A tryptophan, set among arginines on a helix, is the most distinctive residue of this site on the FAD assembly factor SdhE from unclassified Gammaproteobacteria.

Target sequence: MTGKPNSRQLSKNRLYWRCRRGMLELDYLLQNYLHKHYESFTPADMMAFEKLLDTPDALLLEYLMGRSTSVDPVIRDVIQKVRAAITH

Starting sequence of the 91-residue minibinder: MNIEVGKDSIDFEVKGRRYRLQVGKFGFARIAVVYSPNIYSPIPGSDFEMEESMSAEEIVRRALASVKEARSAKVDIAALAAALKGILAAQ

All structures here are predicted, and each verdict on binding is computed from them rather than measured. Binder strands 2 and 3 face the tryptophan, target W17, while strand 4 and the following loop reach target R21 and D54 to D57. Each mutant is compared with the parent sequence, the best design up to that point.

## Mutant 1

Together, V23W, G24V and D47Y are predicted to weaken binding, and the parent sequence stays. Binder V23 and G24, on strand 2, only graze target W17, while loop residue D47 forms salt bridges with target R14 and R18. The mutant has no reliable docked model. Added bulk or lost charge pairing could be responsible.

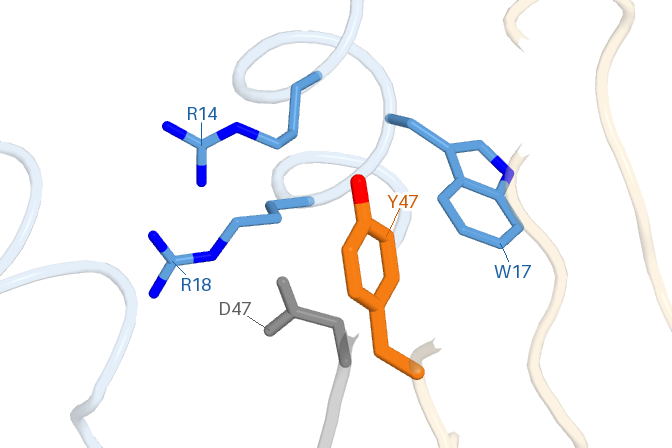
D47Y near target R14, W17 and R18, with the old side chain gray, the new one orange and target residues blue. Only one of the repeated predictions is pictured each time, with dashes for its possible hydrogen bonds; the text counts only contacts that most of the models share.

## Mutant 2

With G24N, F26D and R30K, predicted affinity rises, and this becomes the parent sequence. Binder N24 rests against target W17, which glycine hardly reached, while D26 in the loop gives up most of phenylalanine's contact with target N13. On strand 3, K30 preserves arginine's packing against W17 and its hydrogen bonds to the target backbone at W17 and R20.

Binder Q22 and the A29 backbone also engage W17, and binder D47 no longer lies near the like charge of target D54. Fuller enclosure of the tryptophan may explain the gain, though no single replacement can be credited.

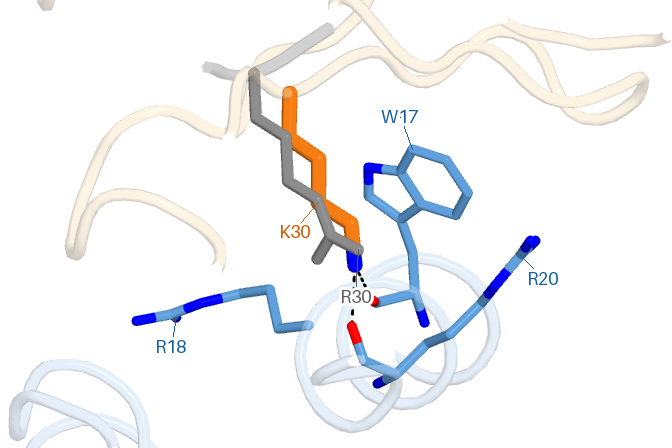
R30K beside target W17, R18 and R20.

## Mutant 3

The pair Y40R and P44S is disfavored by the calculation and is dropped. On binder strand 4, R40 trades tyrosine's packing against target G22 for a salt bridge to D57 and hydrogen bonds involving R21 and D57. In the loop, S44 hydrogen-bonds to target D54, where proline lay against D54 and P56. The binder shifts, however, and its Q22 and A29 lose their hold on target W17, which may outweigh the new polar bonds.

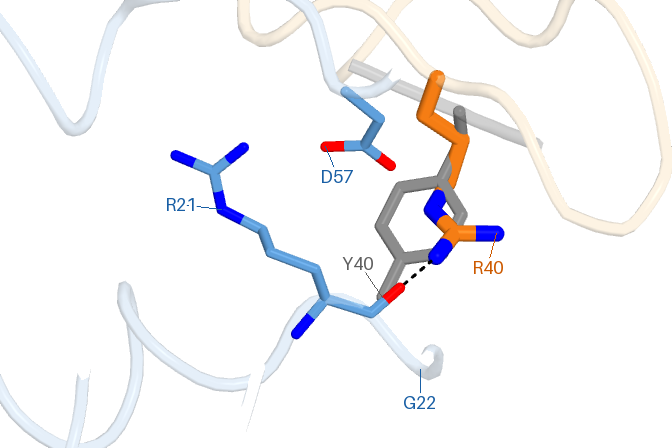
Y40R with target R21, G22 and D57, the old binder superimposed on the new pose.

## Mutant 4

Predicted affinity falls sharply with Y40G, so tyrosine stays. Glycine removes the binder ring that covers target G22, and the complex can no longer be modelled with confidence. Glycine's flexibility may also loosen strand 4.

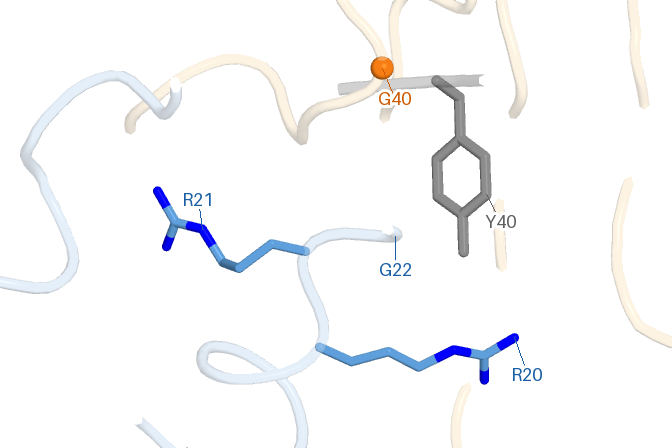
Y40G near target R20, R21 and G22, the mutant superimposed on the earlier pose.

## Mutant 5

S41E is predicted to weaken binding and is not kept. The serine, on binder strand 4, hydrogen-bonds to target D57. Glutamate would bring a longer, negative side chain toward that carboxylate, a plausible reason why the mutant's placement is uncertain.

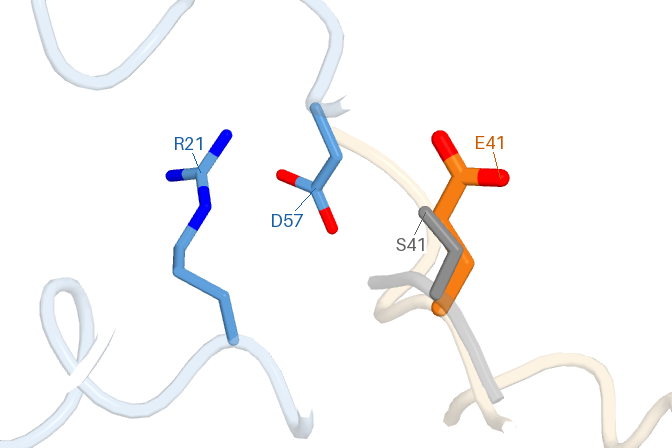
S41E near target R21 and D57.

## Mutant 6

The calculation favors P44I, which joins the parent sequence. Isoleucine in this binder loop lies against target D54 and P56, just as proline does. The branched side chain may fit better, but the unchanged partners leave the gain unexplained.

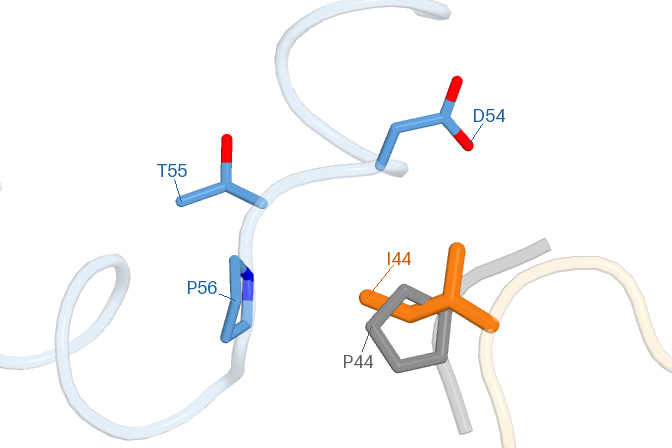
P44I beside target D54, T55 and P56.

## Mutant 7

Combining F28W and K30F is predicted to weaken binding greatly, and both are discarded. On binder strand 3, F28 nestles among target L10, N13, R14 and W17, while K30 bonds to the target backbone. No dependable model of the complex emerges. Tryptophan may be too large, and phenylalanine cannot make lysine's side-chain hydrogen bonds, but these effects are not separated.

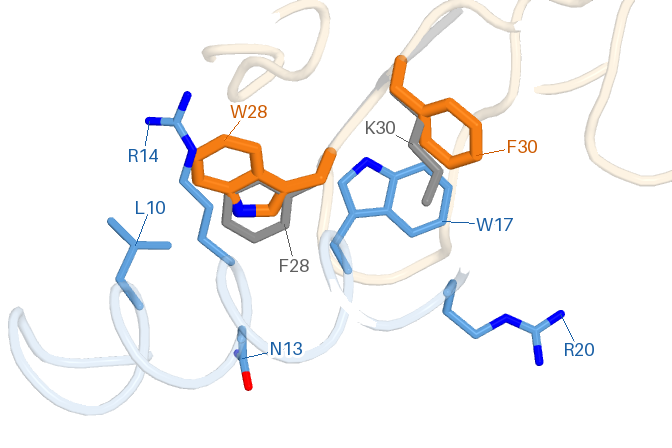
F28W and K30F with target L10, N13, R14, W17 and R20, the mutant superimposed on the earlier pose.

## Mutant 8

F48Q brings a large fall in predicted affinity and is set aside. This binder loop phenylalanine only brushes target R14, yet with glutamine the docking becomes uncertain. So light a contact hardly explains the loss; the ring may instead support the loop that carries binder D47.

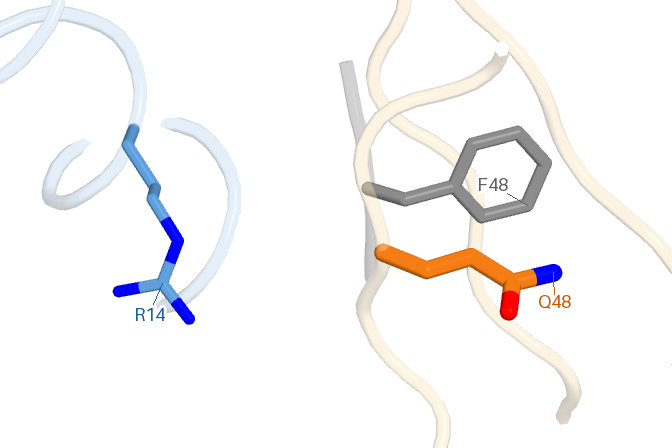
F48Q near target R14.

## Mutant 9

E49F is predicted to strengthen binding and is carried forward. Both side chains at this binder loop position touch target L10, but a nonpolar ring probably suits leucine better than a carboxylate does. Binder D26 also settles against target N13, while binder D47 loses a backbone hydrogen bond to target R14.

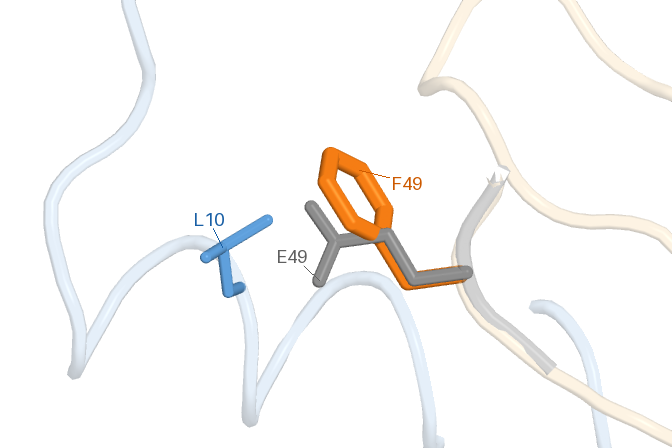
E49F beside target L10.

## Mutant 10

Y40H is strongly disfavored by the calculation, leaving the parent sequence unchanged. The smaller, more polar ring yields no trustworthy binding arrangement. Taken with the glycine result, this suggests that tyrosine's broad ring matters here, either to cover target G22 or to support the binder's strand.

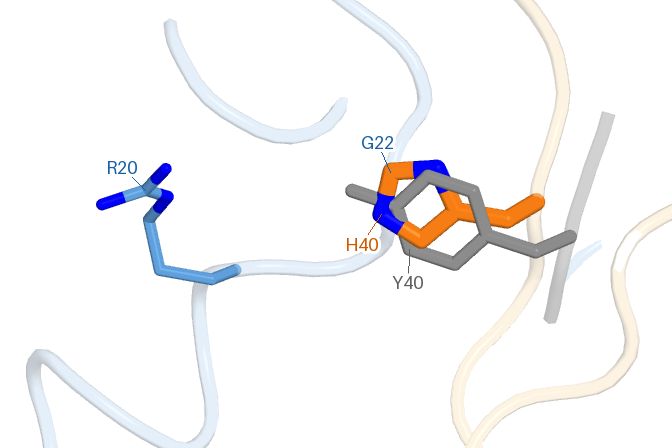
Y40H near target R20 and G22.

## Mutant 11

With K30D, D47L and E52L, predicted affinity falls steeply, and none is retained. The parent sequence has binder K30 bonded to target backbone groups, and binder loop residues D47 and E52 salt-bridged to target R14 and K4. The mutant cannot be placed reliably. It removes the chemistry behind all three interactions, so the cost of each is unknown.

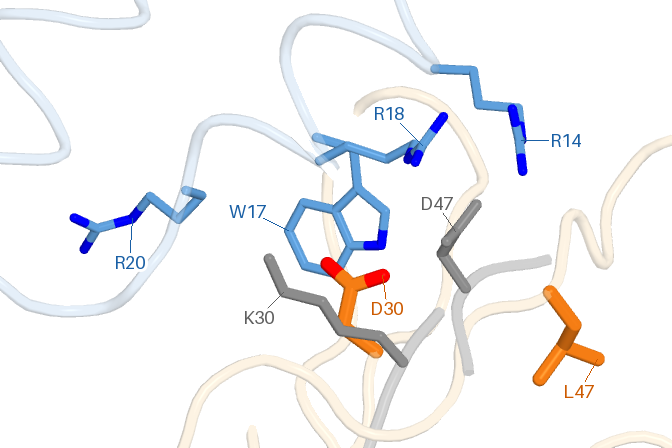
D47L and K30D with target R14, W17, R18 and R20, the mutant superimposed on the earlier pose.

## Mutant 12

V23T and V34P together are predicted to strengthen binding greatly, giving a new parent sequence. Binder T23 skims target W17 as valine did, and position 34 on strand 3 has no lasting target contact with either side chain. The differences lie elsewhere: binder Y35 meets target M23, and binder Y40 leaves target G22. Proline might reshape the strand and reposition Y35, but neither replacement is tested alone.

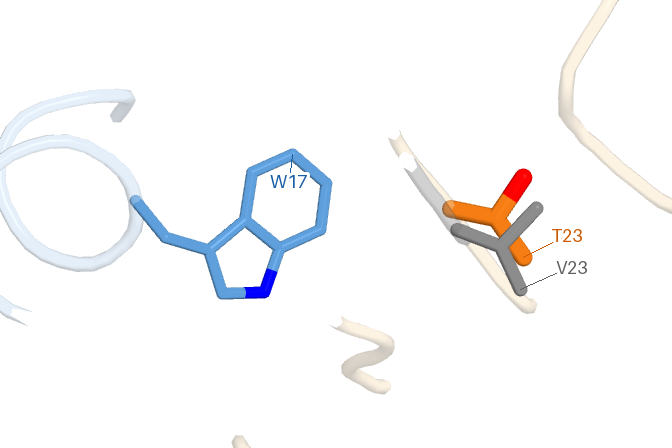
V23T near target W17.

## Mutant 13

Predicted affinity falls with F28Y, so phenylalanine remains. The binder's tyrosine still lies against target N13, R14 and W17, but exchanges packing with L10 for a hydrogen bond to its backbone. Binder F49 loses touch with L10 too. The new bond apparently does not repay the lost nonpolar contact.

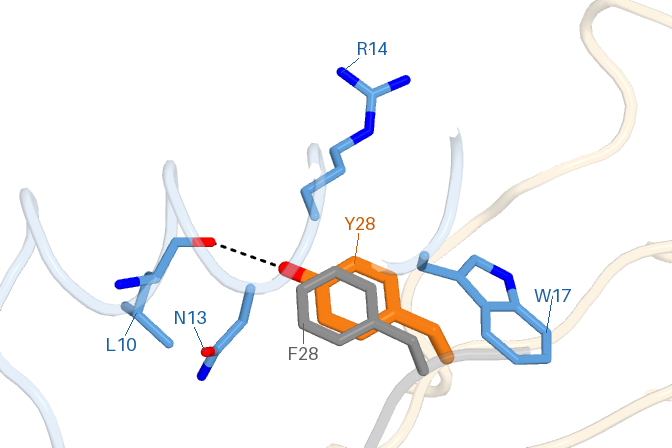
F28Y among target L10, N13, R14 and W17.

## Mutant 14

D47Q is predicted to weaken binding markedly and is not adopted. Binder D47 forms a salt bridge with target R14 and rests against R18; with neutral glutamine, no convincing complex is obtained. This single replacement suggests that the negative charge matters, consistent with the two earlier mutants that remove it.

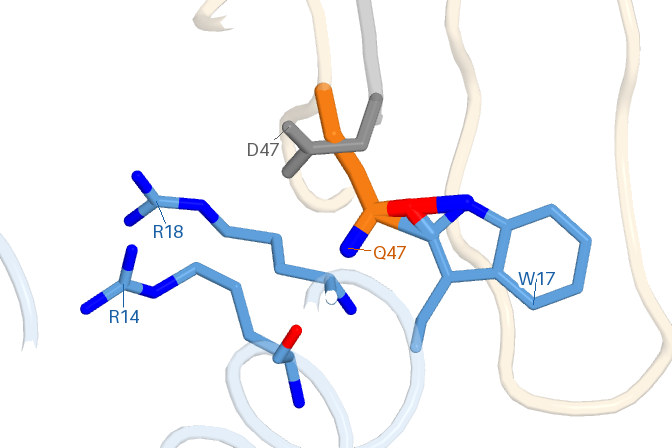
D47Q near target R14, W17 and R18.

## Mutant 15

The calculation strongly disfavors A29I with P42F, and the parent sequence stands. Binder I29, on strand 3, keeps the backbone hydrogen bond to target W17, and F42, on strand 4, lies against target R21 as proline does. Binder D47 gains a salt bridge to target R18, while binder D26 loses target N13. These small differences do not account for so large a loss.

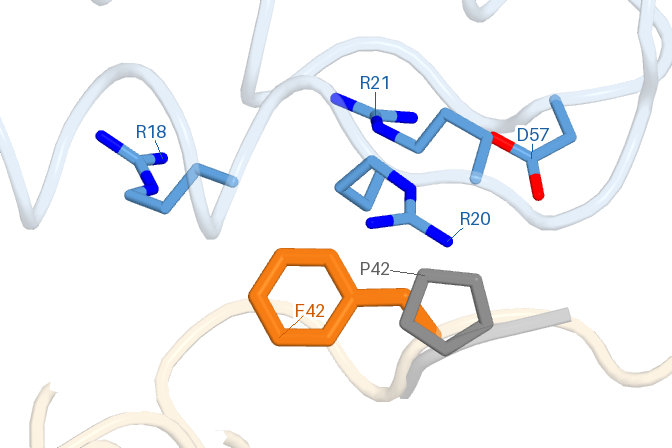
P42F with target R18, R20, R21 and D57.

## Mutant 16

P42V alone lowers predicted affinity sharply and is not kept. Valine still touches target R21, and binder D26 again parts from target N13. The contacts explain little, but both mutants lacking this proline fare poorly, suggesting that its constrained backbone helps shape the binder.

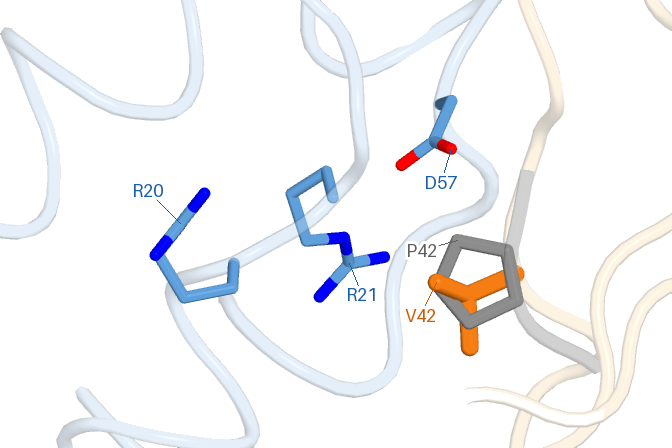
P42V with target R20, R21 and D57.

## The resulting design

The best design is mutant 12, which carries V23T, G24N, F26D, R30K, V34P, P44I and E49F. Its interface is modelled with confidence, and it is predicted to bind far more strongly than the starting sequence.

Final sequence: MNIEVGKDSIDFEVKGRRYRLQTNKDGFAKIAVPYSPNIYSPIIGSDFFMEESMSAEEIVRRALASVKEARSAKVDIAALAAALKGILAAQ

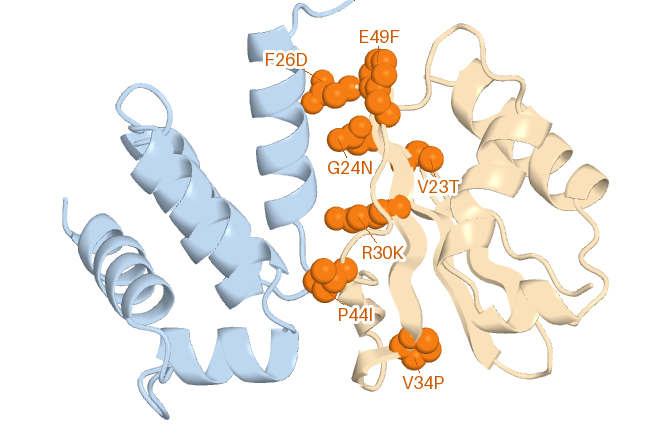
The final complex, with the target pale blue, the binder pale orange and side chains that differ from the start shown as orange spheres.

## What this target wants

The predictions favor enclosing target W17 with binder Q22, N24, F28 and K30, backed by a hydrogen bond from the A29 backbone. Position 28 suits phenylalanine, which also reaches target L10, N13 and R14. Position 30 appears to need a long hydrogen-bond donor, such as lysine, for the target backbone at W17 and R20.

Around this center, the calculations favor a carboxylate at binder 47 for target R14 and R18, a small hydroxyl at 41 for D57, and proline at 42 against R21. Nonpolar contact completes the interface, with binder I44 against target D54, F49 against P5 and L10, and Y35 and I39 against M23. T23 and P34 are favored as a pair, despite little direct contact.

The predictions argue against neutralizing binder D47, placing an acid at 41, adding a hydroxyl to F28, or replacing P42. They also favor keeping the binder's aromatic Y40 and F48, although neither is a main contact in the final model. Extra polar bonds are disfavored where they come with lost packing around target W17 or L10.